# Mutations in a nanobody against a Micromonosporaceae SH3 domain protein

The target is a histone acetyltransferase Rv0428c-like SH3 domain-containing protein from Micromonosporaceae.

Target sequence: MLGPQDVGHRVVVRRVVGVRDNRPLLTDALGTLTSITPTDLTIRTEAGQLTIARRSVVAAKRVPPPPQRRPGRG

Starting nanobody, numbered sequentially: QVQLVETGGGLVQAGGSLRLSCAASGRTSSLILTAWFRQAPGTEREFVALISRNGNAFYADSVKGRFVISRDNDKNMAYLQMNSLKSEDTAIYYCGAQGDGGFFSGDNGIRLDYWGQGTQVTVSS

Backbone model:
């Protein structure tokens, strides 16, 4: 599970977003962990900041940084 | 690999209680969640409850408030306490577990990598 040492690192978080028609709905979110509290994680995704309730989380881990754009000429 | 074995099923009167157990063996440290599903004759297997490795629990609406899922990490056990049982709870109950692979696999439901053989619960009126 993620802790304060993971802030600033790229992470993936799998969470339950709902239970509908007797089926759990799970999703994965990918981004940079910007804060962690006893109740919430905040990650920065390409679509913006996402705050995730820690009680919704089933798994999380660090992932490698994305490939960088090729270093440019000038 | 992981093996799962359910115990605790049986016959019980409506309004009664049962506790199911799911014992996991093998490479259990890779499991991220354990879940209970059930199947009545002529129906598809349906979700009952799940619990994450760190204790976050989620329930189907039909059992919320009556069933409690829990785990004992030291014994590699998960439990389903079933209270206020109704005839519609009659089913084979299956324990399942998800490993730690497959992030972003494209599945918006729950996929379980391992399943037990099931235990029968019969609720009589």
């Amino acid at each position: 599970m993620l802790g304060p040492q993971d802030v600033g690192h790229r992470v993936v978080v799998r969470r339950v977003v709902g239970v509908r028609d007797n089926r759990p709905l799970l999703t994965d979110a990918l981004g940079t962990l910007t804060s962690i509290t006893p109740t919430d994680l905040t990650i920065r995704t390409e679509a913006g900041q996402l705050t995730i309730a820690r009680r919704s989380v089933v798994a999380a881990k660090r992932v490698p940084p994305p490939p960088q754009r090729r270093p440019g000429r000038g | 690999q992981v093996q799962l074995v359910e115990t605790g099923g049986g016959l019980v009167q409506a309004g009664g209680s049962l506790r199911l157990s799911c014992a996991a063996s093998g490479r259990t440290s890779s499991l991220i969640l354990t879940a209970w599903f059930r199947q009545a004759p002529g129906t598809e297997r349906e979700f009952v409850a799940l619990i994450s490795r760190n204790g976050n629990a989620f329930y189907a609406d039909s059992v919320k408030g009556r069933f409690v899922i829990s785990r004992d990490n030291d014994k590699n056990m998960a439990y389903l306490q079933m209270n206020s049982l109704k005839s519609e709870d009659t089913a084979i109950y299956y324990c399942g577990a998800q490993g730690d692979g497959g992030f972003f696999s494209g599945d918006n439901g729950i996929r379980l990598d391992y399943w037990g053989q099931g235990t029968q619960v019969t609720v009589s009126s």

Every structure here, and every gain, loss or lack of change in affinity, is computed rather than measured.

## Ile32 to Lys

Mutating Ile32 to Lys in CDR1 makes predicted affinity fall sharply, so the starting nanobody remains the parent. Ile32 rests against target Ala59, whereas the mutant cannot be placed reliably on the target. A positive charge probably suits this small hydrophobic contact poorly.

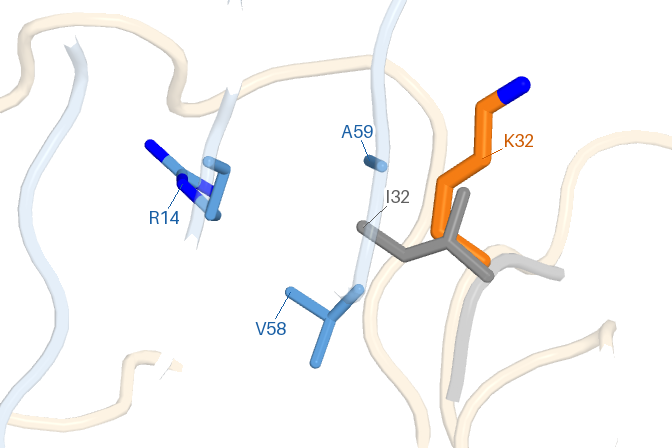
Ile32 to Lys near target Arg14, Val58 and Ala59, with the old side chain gray, the new one orange and target residues blue. Throughout, dashed lines are the polar contacts of just the one model drawn; the description keeps to bonds found in a majority of the models.

## Ser52 to Ala and Asn108 to Arg

With Ser52 to Ala in CDR2 and Asn108 to Arg in CDR3, predicted affinity rises, and this mutant becomes the parent. Ala52 keeps serine's contact with target Val58, while Arg108 preserves the main-chain hydrogen bond with target Leu26. Binder Asn54 gains a hydrogen bond to the backbone of target Val57. Removing a hydroxyl beside a valine may help, but neither mutation can be credited alone.

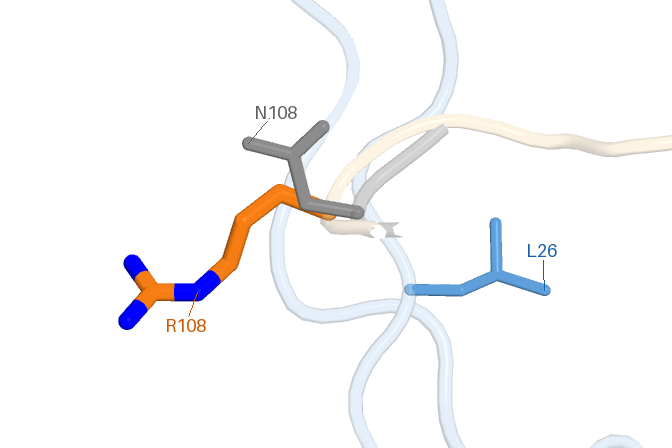
Asn108 to Arg beside target Leu26.

## Leu50 to Val and Arg108 to His

Combining Leu50 to Val with Arg108 to His is expected to reduce affinity, and the parent stands. Leu50 in CDR2 lies against target Pro24, which the shorter valine only grazes. His108 keeps the backbone bond and adds packing with target Leu26. In the framework, Arg45 gains a hydrogen bond to target Arg23 and Phe47 loses one to target Asn22. Looser packing at Pro24 is a plausible cause.

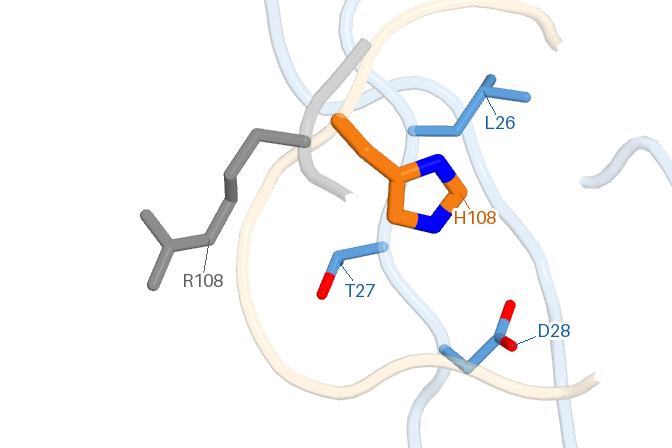
Arg108 to His near target Leu26, Thr27 and Asp28.

## Tyr59 to Pro

Tyr59 to Pro leaves predicted affinity about level and is not kept. This CDR2 tyrosine only brushes target Val19, and proline makes no lasting contact. Binder Phe47 loses its bond to target Asn22, and binder Asn54 its contact with target Met1, at no evident cost.

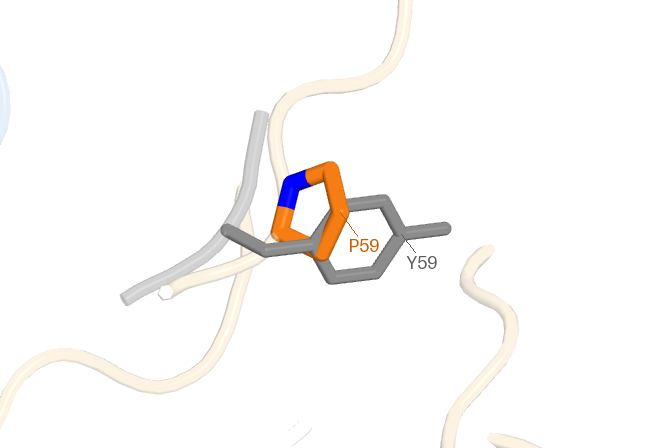
Tyr59 to Pro, with no target residue near enough to draw.

## Phe103 to Leu

Little change in affinity is expected from Phe103 to Leu, so the parent is retained. The CDR3 phenylalanine spans target Val12, Arg14, Ala59 and Lys61. Leucine contacts Val12 and Asp28, while binder Phe104 takes up contact with Arg14. This sharing may explain why the ring is dispensable.

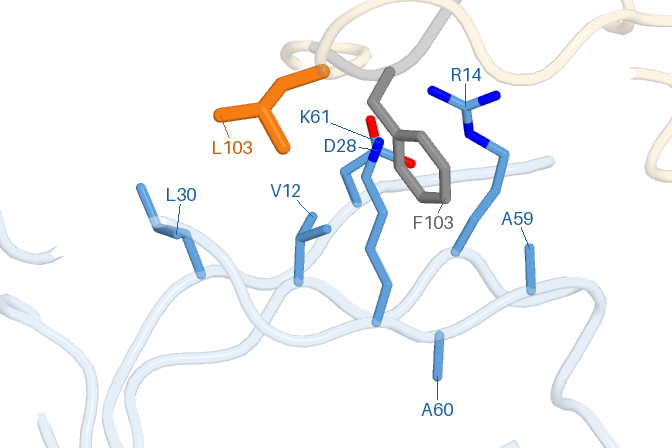
Phe103 to Leu among target Val12, Arg14, Asp28, Ala59 and Lys61.

## Asn54 to Leu and Phe58 to His

Predicted affinity falls steeply when CDR2 carries Asn54 to Leu and Phe58 to His, and both are discarded. Leu54 still touches target Met1 but has no amide to hydrogen bond with target Val57. Phe58 covers target Val16 and Ser56, whereas the smaller, more polar histidine retains only Val16. Either loss could contribute.

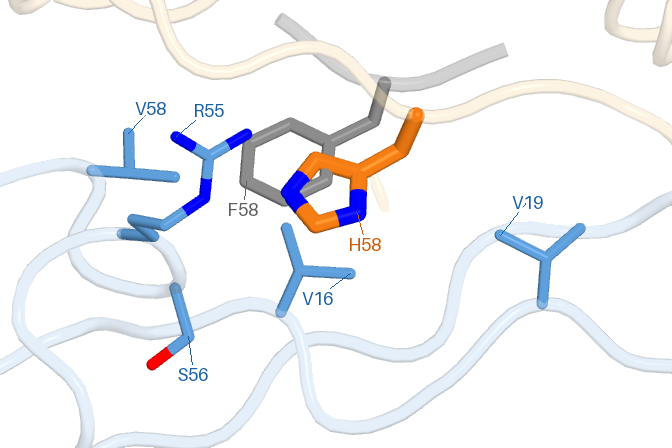
Phe58 to His near target Val16, Arg55 and Ser56.

## Phe58 to Met and Phe104 to Ala

Phe58 to Met together with Phe104 to Ala is expected to reduce affinity, so neither is adopted. Methionine also contacts target Val16 but misses Ser56. Ala104 keeps its backbone hydrogen bond to target Asp28 but gives up the ring's packing with Asp28 and Leu30. New contacts from binder Phe37 to target Arg23 and binder Ile110 to target Leu26 apparently cannot compensate.

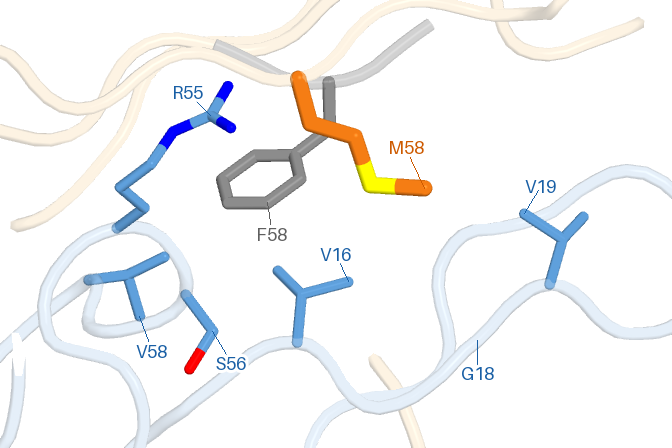
Phe58 to Met near target Val16, Ser56 and Val58.

## Ala52 to Val

Ala52 to Val causes a large fall in predicted affinity and is rejected. Alanine sits against target Val58, and with valine the complex has no dependable model. Since valine is also hydrophobic, its branched bulk is the likely problem.

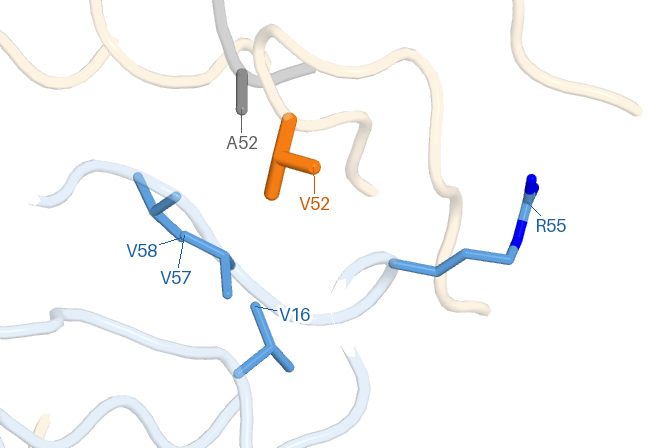
Ala52 to Val near target Val16, Val57 and Val58.

## Asn54 to Arg and Phe103 to Trp

Asn54 to Arg with Phe103 to Trp has little effect on predicted affinity, and the parent stays. The new arginine touches target Met1, loses the bond to Val57 and approaches the like charge of the target's own Arg54, to which binder Asn56 no longer bonds. Tryptophan extends phenylalanine's contacts to target Val13 and Asp28. Binder Asp100 also forms a salt bridge with target Lys61, and binder Gly101 a hydrogen bond to target Arg14. Gains in CDR3 may offset losses in CDR2.

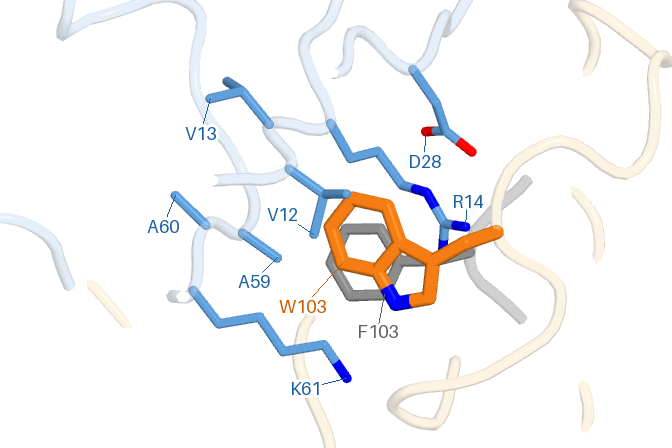
Phe103 to Trp among target Val12, Val13, Arg14, Asp28, Ala59 and Lys61.

## Asp107 to Ala

Predicted affinity holds steady with Asp107 to Ala, which is not carried forward. The CDR3 aspartate skims target Leu26, and alanine skims Leu26 and Thr27, while binder Ile110 gains contact with Leu26. The carboxylate appears to contribute little.

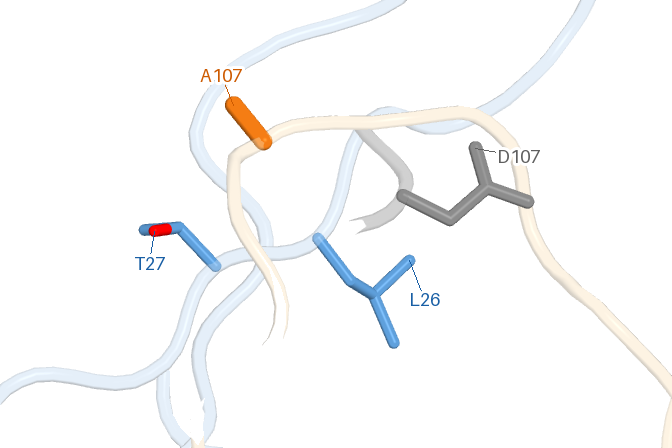
Asp107 to Ala near target Leu26 and Thr27, with the old binder overlaid on the new pose.

## Asn54 to Val and Phe58 to Ser

Pairing Asn54 to Val with Phe58 to Ser is expected to reduce affinity greatly, and the pair is dropped. Val54 touches target Met1 but cannot replace the hydrogen bond to Val57. Ser58 hardly reaches target Val16 and loses Ser56. Predicted affinity falls in every mutant lacking Phe58, suggesting that the ring matters, although each carries a second mutation.

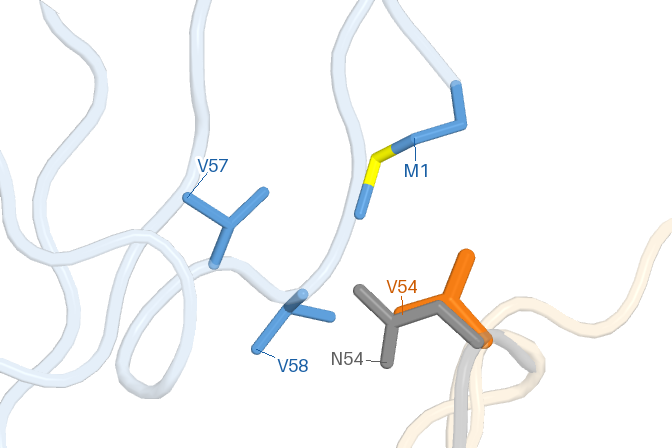
Asn54 to Val near target Met1, Val57 and Val58.

## Ala52 to Tyr and Phe103 to Asp

With Ala52 to Tyr and Phe103 to Asp, predicted affinity falls far below that of the parent, which is kept. No trustworthy pose emerges. Tyrosine probably crowds target Val58, and aspartate puts a charge where phenylalanine covers target Val12 and Ala59. Given the result with Val52, the tyrosine alone could explain the fall.

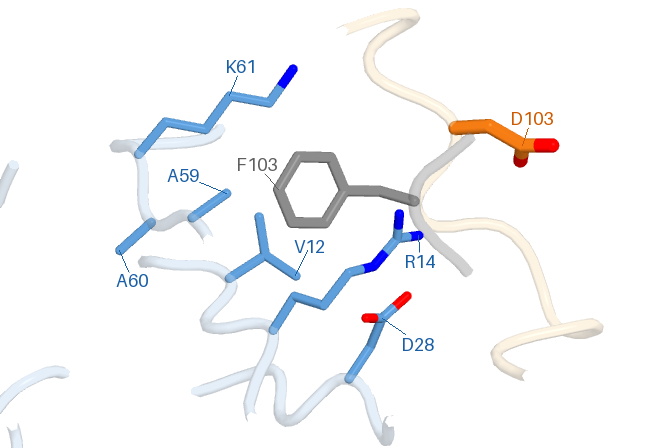
Phe103 to Asp near target Val12, Arg14, Asp28, Ala59 and Lys61.

## Ile110 to Leu

Ile110 to Leu in CDR3 is expected to enhance affinity, giving a new parent. Isoleucine contacts target Pro24 in the outgoing parent, while leucine reaches both Pro24 and Leu26. Moving the branch farther from the backbone seems to fit this hydrophobic strand surface better, even though binder Glu46 and Phe47 lose their hydrogen bonds to target Asn22.

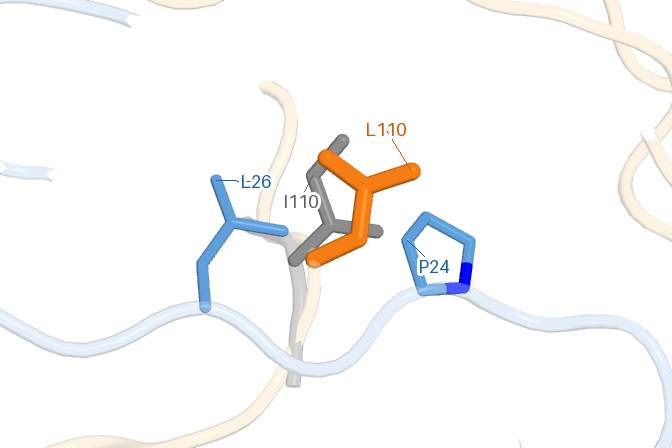
Ile110 to Leu beside target Pro24 and Leu26.

## Gln98 to Glu and Gly99 to Val

Gln98 to Glu plus Gly99 to Val leaves predicted affinity essentially unchanged, and neither is kept. Glutamate turns a hydrogen bond with target Arg14 into a salt bridge, while position 99 still has no stable contact. Binder Asp100 pairs with target Lys61, and binder Phe47 regains target Val19 and Asn22. However, binder Gly102 and Phe103 lose Arg14, and binder Phe104 loses target Val12, perhaps cancelling the gains.

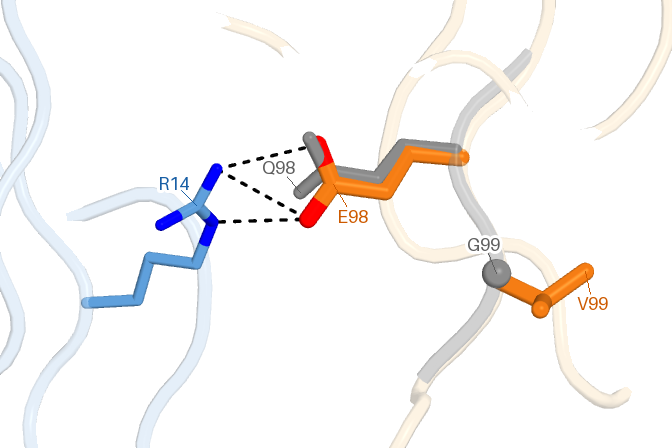
Gln98 to Glu and Gly99 to Val, shown with target Arg14.

## Gly101 to Arg

Gly101 to Arg is about neutral for predicted affinity, so the parent stands. Both residues make only glancing contact with target Arg14, suggesting that the added side chain stays largely outside the interface.

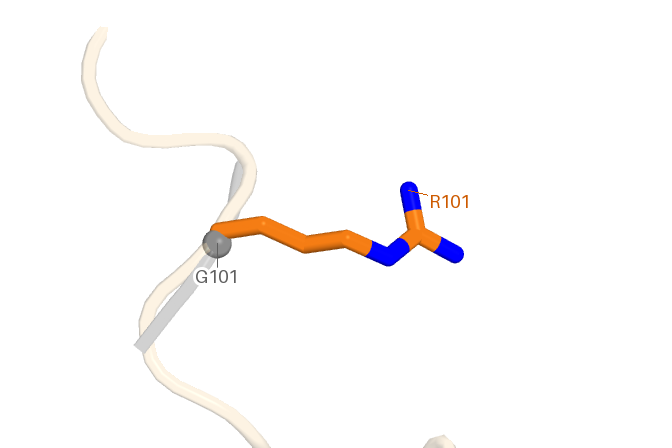
Gly101 to Arg, with no target residue within drawing range.

## Ala52 to Ser and Arg108 to Asn

Predicted affinity falls with Ala52 to Ser and Arg108 to Asn, and the parent is unchanged. The restored starting residues keep their contacts with target Val58 and Leu26, but binder Asn54 loses its hydrogen bond to target Val57. This mirrors the earlier gain without separating the two mutations.

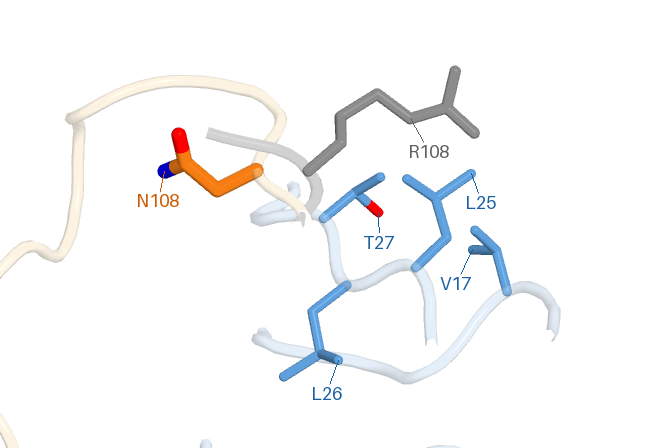
Arg108 to Asn near target Val17, Leu25, Leu26 and Thr27.

## Ile32 to Tyr and Leu110 to Arg

A large reduction in affinity is expected from Ile32 to Tyr with Leu110 to Arg, so both are set aside. Tyr32 maintains contact with target Ala59. Arg110 abandons target Pro24 and Leu26 and only brushes Arg23. Binder Arg108 loses its backbone bond with Leu26, and binder Phe104 its contact with target Leu30, although framework contacts with target Asn22 return. Placing a charge on the hydrophobic patch is a likely cause, but the tyrosine may share responsibility.

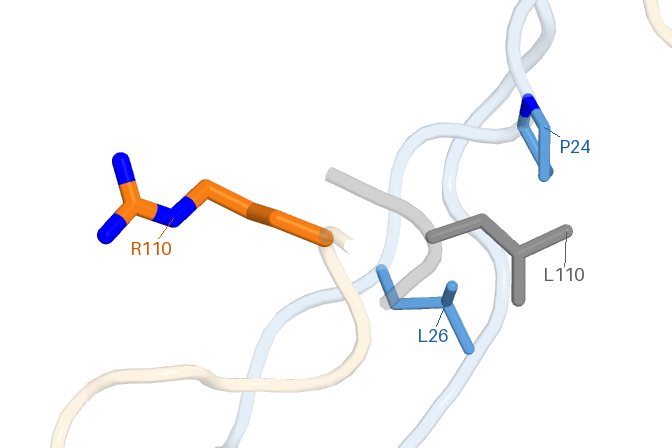
Leu110 to Arg near target Pro24 and Leu26.

## Asp107 to Pro and Gly109 to Pro

Asp107 to Pro and Gly109 to Pro together make predicted affinity rise, and this mutant becomes the parent. Both old residues merely graze target Leu26. Pro107 now lies against target Val17, Leu25 and Thr27, and Pro109 against target Arg23 and Leu25. Elsewhere, binder Ile32 and Gly101 engage target Arg14, binder Phe103 trades target Arg14 and Lys61 for Leu30, and binder Phe47 loses Arg23. The prolines add nonpolar surface and may stiffen CDR3, though their separate effects are unknown.

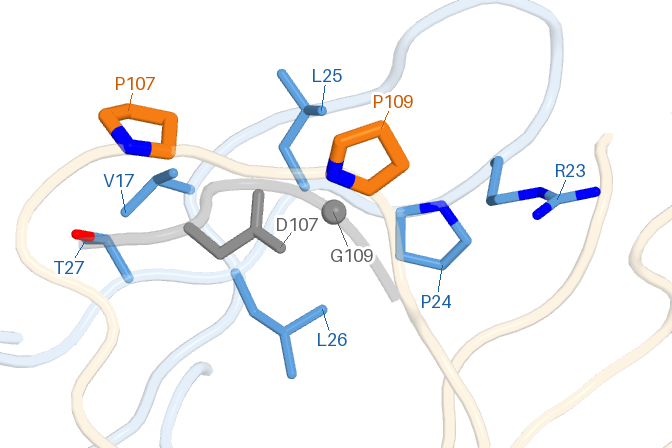
Asp107 to Pro and Gly109 to Pro near target Val17, Arg23, Leu25 and Thr27, with the old binder overlaid on the new pose.

## The resulting nanobody

The best design carries Ala52, Pro107, Arg108, Pro109 and Leu110. Its interface is confidently modelled, and its predicted affinity is far above that of the starting nanobody.

Final sequence: QVQLVETGGGLVQAGGSLRLSCAASGRTSSLILTAWFRQAPGTEREFVALIARNGNAFYADSVKGRFVISRDNDKNMAYLQMNSLKSEDTAIYYCGAQGDGGFFSGPRPLRLDYWGQGTQVTVSS

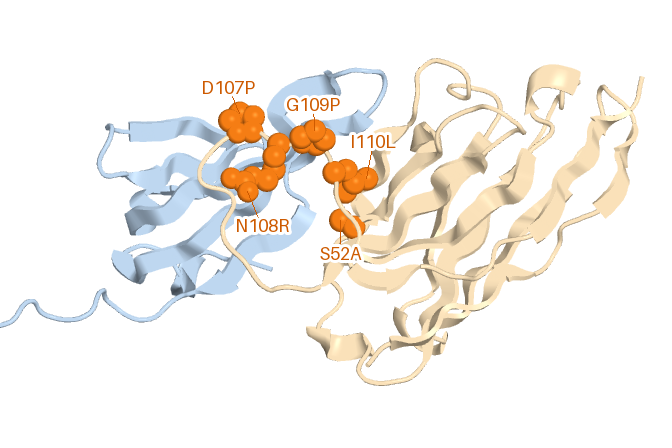
The whole final complex, with the target pale blue, the binder pale orange and side chains that differ from the start as orange spheres.

## What this target wants from a binder

Along the target strand from Arg23 to Asp28, the predictions favor nonpolar packing combined with backbone hydrogen bonds. Binder Leu110 covers target Pro24 and Leu26, Leu50 adds to the cover on Pro24, and prolines at 107 and 109 meet target Leu25. Binder Phe104, Arg108 and Leu110 pair their main chains with the strand.

Around target Val58, the predictions favor a very small residue at binder position 52, with Asn54 and Asn56 bonding to the target backbone and Phe58 covering target Val16 and Ser56. Ile32 suits target Ala59. Position 103 accepts several sizable hydrophobic side chains beside target Val12, and target Arg14 is met by Gln98 and the backbone of CDR3.

The predictions argue against bulk at binder position 52 and lysine at 32. Paired mutations also caution against arginine at 110 and smaller or nonaromatic replacements at 50, 58 and 104. Mutants with added salt bridges to target Arg14 or Lys61 show no net predicted gain, so close fit appears to be the better guide.